The target is a bacterial transposase of the IS200/IS605 family. The site in question spans an exposed β-strand, the loops and helix beside it, and a phenylalanine-rich stretch near the C-terminus.

Target sequence: MPFVKVWIHFVWSTKNRAPYLTDEIRPQVFQHIRENAQEKGIYLDFINGHTDHVHCLISLGTDQTIEKIMQLLKGESSFWINKQRLCPTKFGWQEEYFAVSVSEANVASVRRYIANQEEHHRTKSFEDEFAGFMQRAGFQQFKDGEN

The starting design is a 66-residue minibinder with one helix and four strands: QKRYSSKEVNRMIHEYAKDGGDVFIAFKKGNDIYYFFYDKKTGTLEVLVKNEDDDEFYVLARYRKR

Computed backbone of the complex, before any changes:
């Protein structure tokens, strides 16, 4: 098995950005996601977030896909949250997510960014986060429809 | 239009992340999954898309760095 590490920054939100992840349940939810990831051989380096979203830093194995990881982590955690009745209504994640590759040189910076989510969390929408990642990755430099 | 299997796309992901030089983004919207692959050597951005119910991606667009 090669020793090449592929680092991915995953971001997803609660359904309709509802603030389900209260201070009371958020640590339980994140701990459960860590335990499930470990059981499934998913290397979850760091997880954080706030009332309506989650950030994960994951090392992607060669036999793992982005889609499968999201299915395994989002699907199982929503089932578990509902089974535990942690929310007064049925809990769900928003269907959308994004995942961005992280160079080895940038891993420490991304981990720090994720760790500071509660301090930097204000009113940033999912769309604003996505646009910011696109800009930092350089994709805004390209013209649509060429080629 | 060229198509890629999910296996081929997974290989591309690992090749793009290799050396930490190339960048990709995966984005799910509705029933579609988008992959954006940026090749720093050529300055090319390739966009792949797959419907959630399909097992193949196709090239939606290619762009060059301005």
């Amino acid at each position: 098995m090669p020793f090449v590490k592929v680092w991915i920054h995953f971001v997803w939100s609660t359904k309709n950005r509802a603030p389900y992840l209260t201070d009371e349940i958020r640590p339980q939810v994140f701990q459960h996601i860590r335990e499930n990831a470990q059981e499934k051989g998913i290397y979850l380096d760091f997880i954080n977030g706030h009332t309506d979203h989650v950030h994960c830093l994951i090392s992607l194995g060669t036999d793992q896909t982005i889609e499968k990881i999201m299915q395994l982590l989002k699907g199982e955690s929503s089932f578990w949250i509902n089974k535990q009745r942690l929310c007064p209504t049925k809990f769900g994640w928003q269907e959308e997510y994004f995942a961005v590759s992280v160079s080895e040189a940038n891993v420490a910076s991304v981990r720090r960014y994720i760790a500071n989510q509660e301090e930097h969390h204000r009113t940033k929408s999912f769309e604003d986060e996505f646009a910011g990642f696109m800009q930092r990755a350089g994709f805004q430099q390209f013209k649509d429809g060429e080629n | 239009q060229k198509r890629y299997s999910s296996k081929e796309v997974n290989r591309m992901i690992h090749e793009y992340a290799k050396d930490g030089g190339d960048v990709f983004i995966a984005f799910k919207k509705g029933n579609d999954i988008y992959y954006f692959f940026y090749d720093k050597k050529t300055g090319t951005l390739e966009v792949l898309v797959k419907n959630e119910d399909d097992d193949e991606f196709y090239v939606l667009a290619r762009y060059r760095k301005r």

Every effect below comes from comparing predicted interfaces, so structures and outcomes alike are computed rather than measured. Each variant is built on, and judged against, the best design so far, called the reference.

## Variant 1: K28W+F57R

Binder Lys28 pairs backbones with target Tyr97 and rests against it, while binder Phe57 grazes target Glu67. The model says K28W+F57R weakens the interface. No reliable pose emerges, so contacts cannot explain the loss, and the starting design remains the reference.

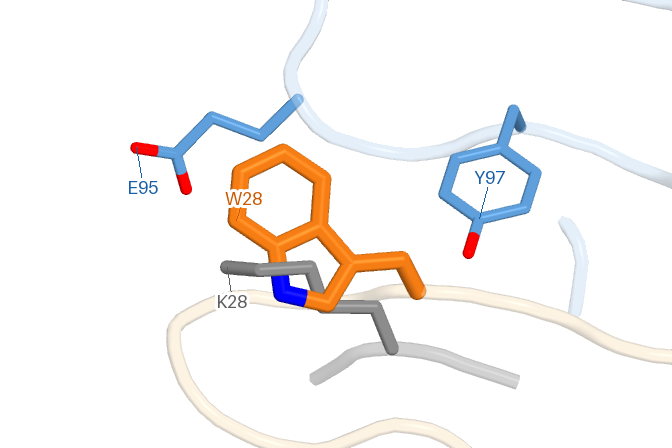
K28W near target Glu95 and Tyr97, with the old side chain gray, the new one orange and target residues blue. Only one of the repeated predictions is pictured each time, with dashes for its possible hydrogen bonds; some don't hold up in repeat predictions, and the text doesn't count them.

## Variant 2: T44V+R64L

Binder Thr44 brushes target Phe142, and binder Arg64 hydrogen-bonds to target Asn147. T44V+R64L is predicted to leave the binder holding on about as tightly. Both new side chains only skim target Phe142, suggesting that the bond to the target's last residue is dispensable. The reference stays.

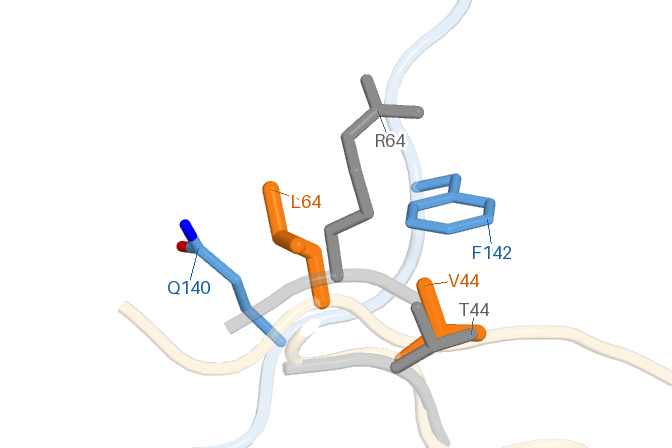
T44V+R64L beside target Gln140 and Phe142, with the old binder laid onto the new pose.

## Variant 3: F24K+Y35M

Binder Phe24 nestles against target Ile8, Ile66 and Ser101; binder Tyr35 hydrogen-bonds to target Glu67. In a word, the prediction for F24K+Y35M is worse. Lys24 keeps the backbone pairing with target Ser101, but the isoleucine contacts and the glutamate bond disappear. Either loss could be responsible, and the pair is dropped.

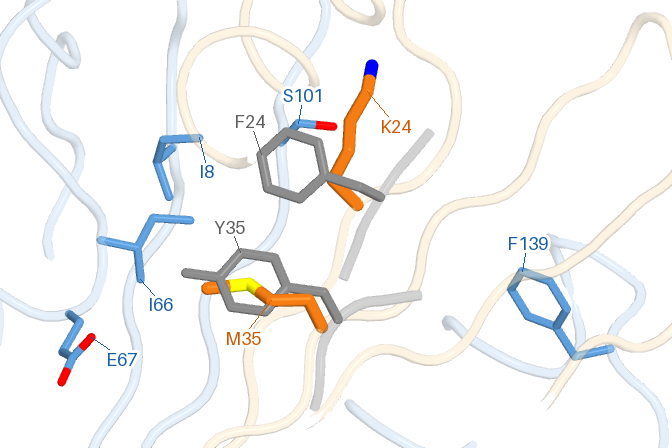
F24K+Y35M with target Ile8, Ile66, Glu67 and Ser101.

## Variant 4: A17F+F27Y

Binder Ala17 touches target Val6, and binder Phe27 lies against target Phe126 and Phe130. With A17F+F27Y in place, the modelled binder outperforms the reference. Phe17 now also reaches target Ser101, while Tyr27 keeps both aromatic partners and hydrogen-bonds to target Glu96, which gains a salt bridge to binder Lys29. Fuller packing and these polar links may both help. The pair is carried forward.

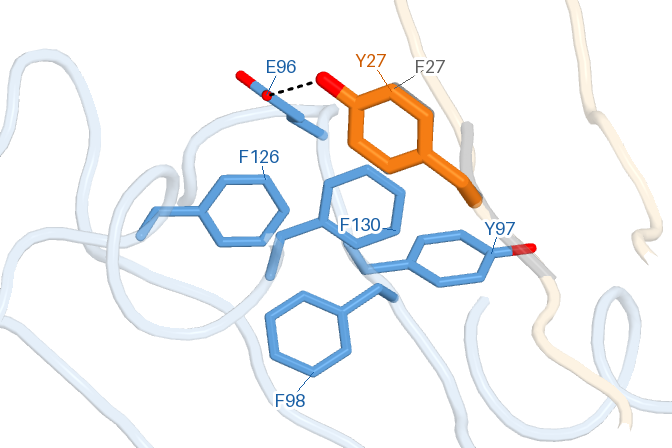
F27Y among target Glu96, Phe98, Phe126 and Phe130.

## Variant 5: I25Y+A26N

Binder Ile25 contacts target Val100 and Phe139; binder Ala26 touches target Ile66 and pairs backbones with Ala99. For I25Y+A26N, predicted binding is greatly diminished. The variant has no trustworthy pose and is discarded. Larger, more polar side chains may not fit where the two proteins' strands meet.

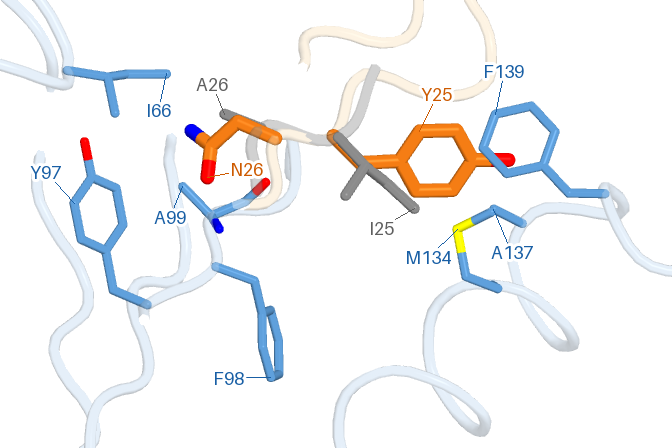
I25Y+A26N laid onto the earlier design's pose, near target Ile66, Ala99 and Phe139.

## Variant 6: H14L+Y27M

Binder His14 sits against target Val6, Leu60 and Thr62 and bonds to the Gly61 backbone; binder Tyr27 engages target Glu96, Phe126 and Phe130. The model says H14L+Y27M weakens the interface. Leu14 retains only target Thr62, and Met27 meets target Phe98 and Phe126. Neither replaces the lost hydrogen bonds or flat rings, a plausible cost. The reference is unchanged.

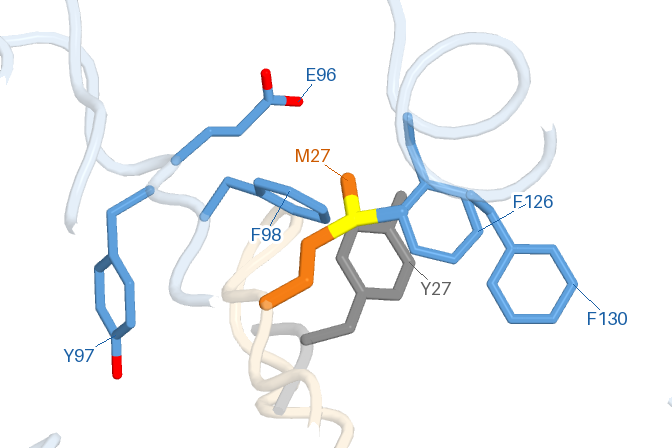
Y27M with target Glu96, Phe98, Phe126 and Phe130.

## Variant 7: H14Y+Y63F

Binder His14 hydrogen-bonds to the target loop at Gly61, and binder Tyr63 leans on target Phe142. H14Y+Y63F is expected to leave the binder gripping more tightly. Tyr14 bonds to the backbones of target Leu60 and Thr62, and Phe63 adds target Asn147. A longer ring with a hydroxyl may suit that loop, though neither substitution is tested alone. Binder Tyr27 loses its bond to target Glu96, but this becomes the reference.

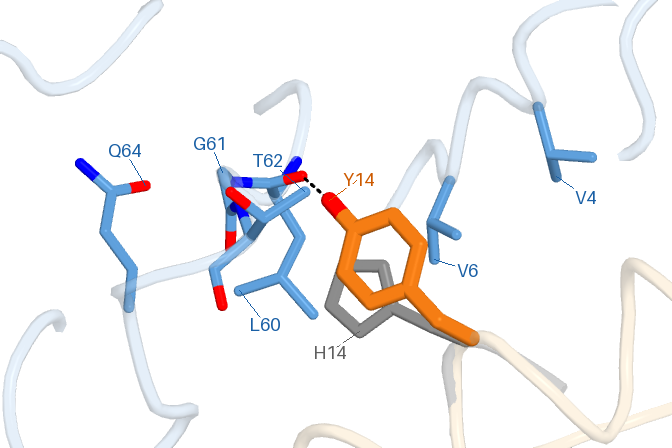
H14Y beside target Val6, Leu60, Gly61 and Thr62.

## Variant 8: F36I+K40Y

Binder Phe36 touches target Phe139, and binder Lys40 touches target Ala137. In short, the forecast for F36I+K40Y is much worse. The pose shifts: Ile36 meets target Phe126 and Phe130, Tyr40 finds no lasting partner, and binder Tyr27 loses target Phe130. Replacing a ring with a branched side chain may unsettle this aromatic cluster. Neither substitution is kept.

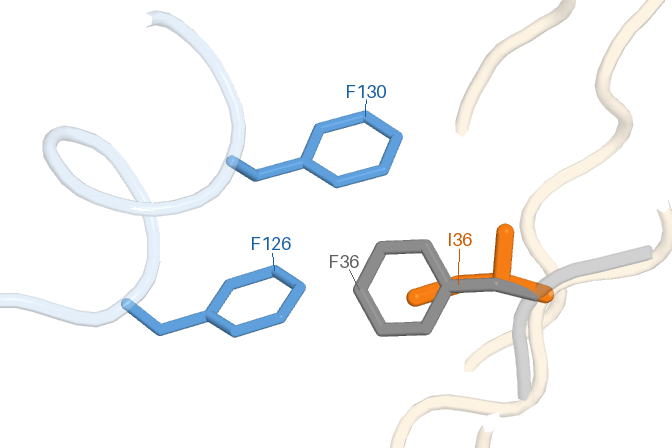
F36I near target Phe126 and Phe130, with the old binder laid onto the new pose.

## Variant 9: F17Y+Y27I

Binder Phe17 covers target Val6 and Ser101, while binder Tyr27 meets target Phe126 and Phe130. With F17Y+Y27I in place, the modelled binder falls far below the reference. Tyr17 gains backbone hydrogen bonds to target Val102 and Glu104, but Ile27 touches only target Phe98. Lost aromatic packing may outweigh the extra contacts, and the pair is dropped.

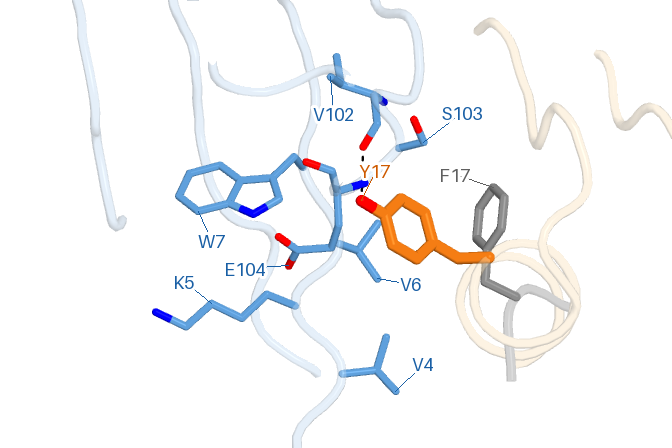
F17Y with target Val4, Val6, Val102 and Glu104.

## Variant 10: K18L+Y27T

Binder Lys18 lies on target Val4, and binder Tyr27 on target Phe126 and Phe130. For K18L+Y27T, computed binding is sharply diminished, so the reference stands. There is no dependable pose to inspect, although the result fits a preference for a ring at binder position 27.

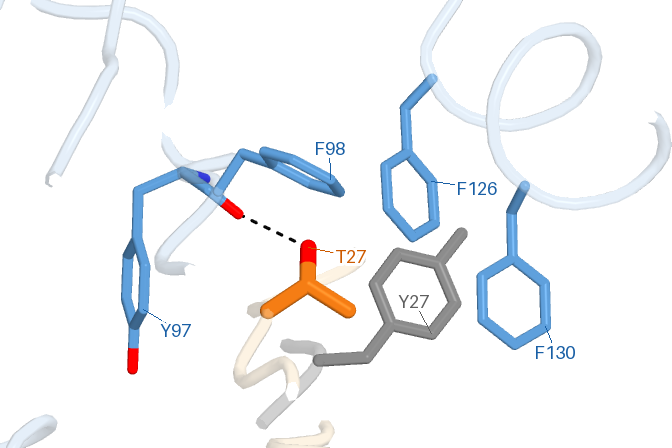
Y27T near target Tyr97, Phe98, Phe126 and Phe130.

## Variant 11: Y38L+L45F

Binder Tyr38 and Leu45 both contact target Phe139 and Phe142, with the tyrosine also reaching target Ala137. The model says Y38L+L45F greatly weakens the interface. Leu38 makes no consistent contact, and Phe45 keeps only target Phe139. Moving the ring to a neighboring strand apparently fails to rebuild the packing, and the variant is set aside.

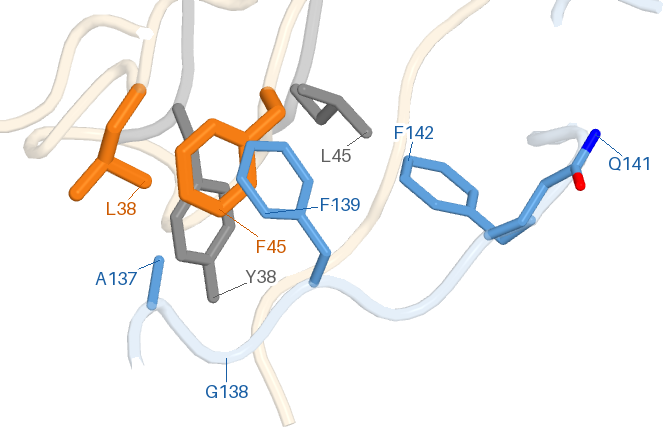
Y38L+L45F beside target Ala137, Phe139 and Phe142.

## Variant 12: Q1E+Y14L

Binder Gln1 has no regular partner, whereas binder Tyr14 fits against target Val6 and bonds to the Leu60 and Thr62 backbones. Q1E+Y14L is predicted to leave the binder attached far less tightly. Glu1 stays unengaged, and Leu14 touches only target Thr62, without hydrogen bonds. That makes Y14L the likelier cause. The reference holds.

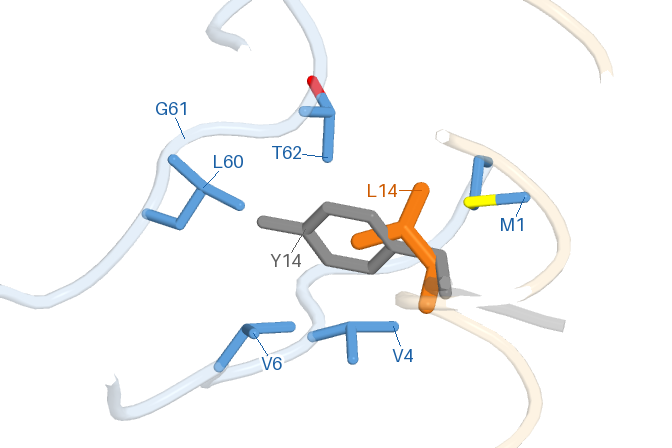
Y14L with target Val6, Leu60, Gly61 and Thr62.

## Variant 13: A26V+K28I

Binder Ala26 and Lys28 pair backbones with target Ala99 and Tyr97, respectively. Summed up briefly, the computed verdict on A26V+K28I is far worse. The model settles on no convincing pose, and the pair is discarded. Valine and isoleucine usually suit strands, so crowding against the target is one possible explanation.

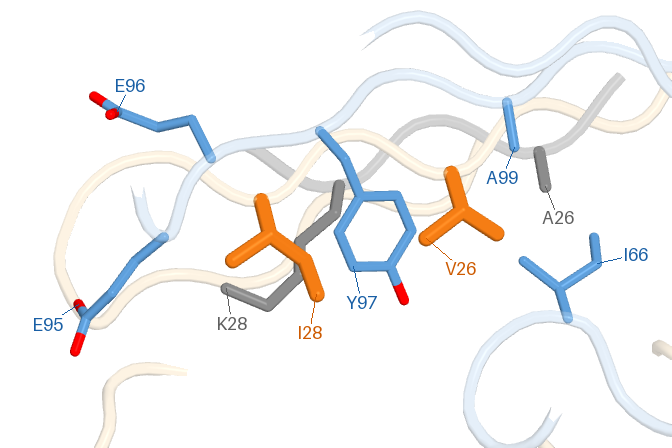
A26V+K28I near target Ile66, Glu95, Tyr97 and Ala99.

## Variant 14: N10H+Y16F

Binder Asn10 hydrogen-bonds to the backbones of target Thr62 and Gln64; binder Tyr16 has no persistent contact. With N10H+Y16F in place, the binder is predicted to outperform the reference. His10 keeps those bonds, adds one to target Gly61 and packs along the loop between Leu60 and Thr65. Phe16 remains unengaged, so the polar histidine ring is the likelier contributor. Both substitutions enter the reference.

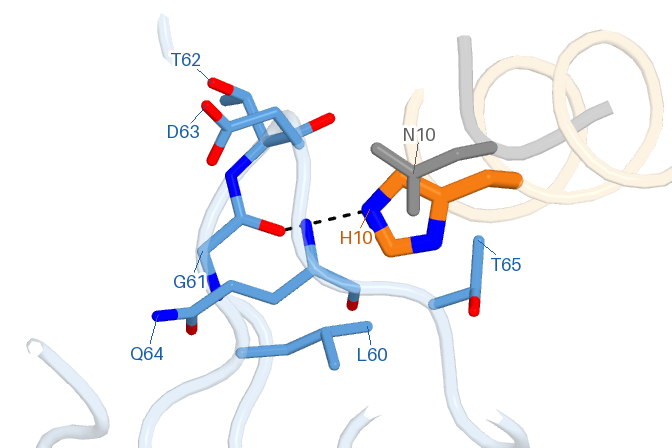
N10H against the target segment from Leu60 to Thr65.

## Variant 15: F57K+A61W

Binder Phe57 and Ala61 make only glancing contact with target Glu67 and Gln141, respectively. For F57K+A61W, predicted binding is heavily diminished. Neither new residue steadily engages the target, and binder Phe63 and Lys65 both lose target Phe139. The contacts do not readily explain so large a drop. The reference stays.

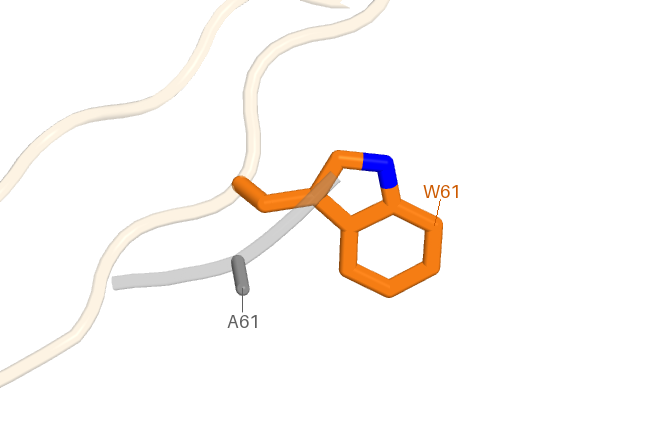
A61W with the old binder laid onto the new pose and no target residue close enough to draw.

## Variant 16: F36Y+K65L

In the current reference, binder Phe36 rests on target Phe126 and Phe130, and binder Lys65 on target Phe139. The model says F36Y+K65L leaves the interface about as strong. Tyr36 switches to target Phe139, which Leu65 just brushes. This hydrophobic surface seems to accept more than one arrangement, but the pair is not adopted.

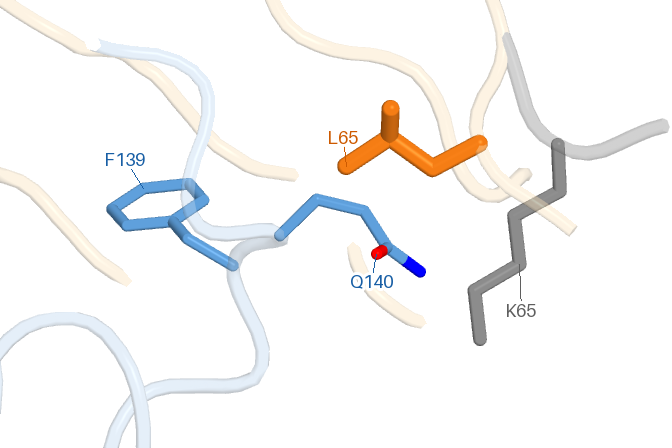
K65L near target Phe139 and Gln140, with the old binder laid onto the new pose.

## Variant 17: F24Y+F36M

Binder Phe24 sits against target Ile8 and Ile66, and binder Phe36 against target Phe126 and Phe130. F24Y+F36M is expected to leave the binder holding on far less tightly. It yields no credible pose and is dropped. A hydroxyl among the isoleucines or the missing ring at binder position 36 could be responsible.

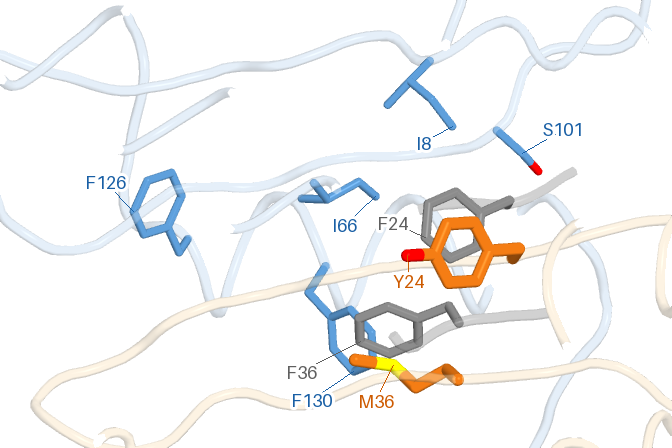
F24Y+F36M with target Ile8, Ile66, Phe126 and Phe130.

## Variant 18: I25M+F36H

Binder Ile25 touches target Phe98 and Val100, while binder Phe36 meets target Phe126 and Phe130. With I25M+F36H in place, the modelled binder roughly matches the reference, which is retained. Met25 reaches target Met134 and Phe139, and His36 also finds that phenylalanine. A flexible hydrophobic chain and a flat ring may offer comparable packing.

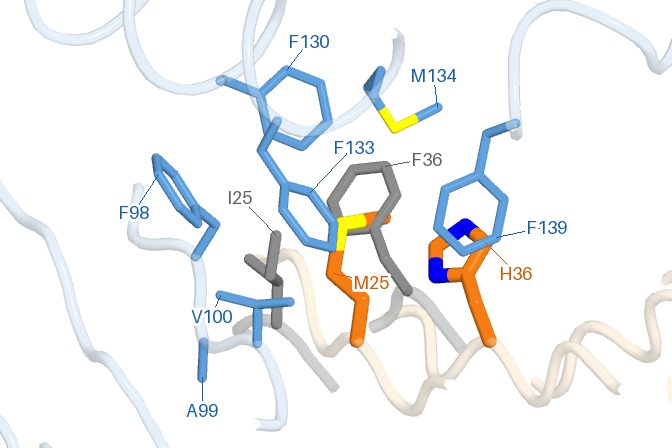
I25M+F36H among target Phe98, Val100, Phe130, Met134 and Phe139.

## The final design and its lessons

The best design is variant 14, predicted to be far better than the start. It carries N10H+H14Y+Y16F+A17F+F27Y+Y63F.

Final sequence: QKRYSSKEVHRMIYEFFKDGGDVFIAYKKGNDIYYFFYDKKTGTLEVLVKNEDDDEFYVLARFRKR

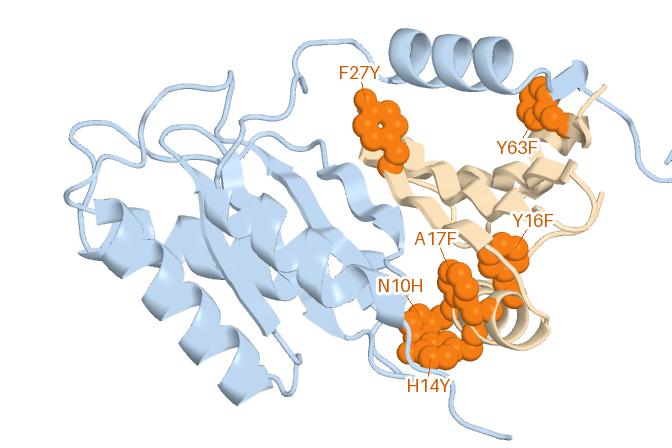
The whole final complex, with the target pale blue, the binder pale orange and side chains that differ from the start as orange spheres.

The predictions favor a binder whose strand pairs with the target's, joining binder positions 24, 26 and 28 to target Ser101, Ala99 and Tyr97. The preferred side chains are phenylalanine at 24 for target Ile8 and Ile66, a small alanine at 26, and lysine at 28, which ends up in a salt bridge with target Glu95.

Facing the target's C-terminal phenylalanines, the models favor isoleucine or methionine at binder position 25, aromatic rings at 27, 36 and 38, and leucine at 45. Binder Phe63 joins this patch, while the side chains at 64 and 65 appear more forgiving. On the binder's helix, the preference is for rings that can also hydrogen-bond, His10 and Tyr14, against the target backbone from Leu60 to Gln64, with binder Phe17 covering target Val6.

The predictions argue against leucine at binder position 14, lysine or tyrosine at 24, larger residues at 26, bulky hydrophobic ones at 28, and removing the rings at 27, 36 or 38. Because every substitution arrives with a partner, these preferences are inferences, best supported at 14 and 27, where several variants point the same way.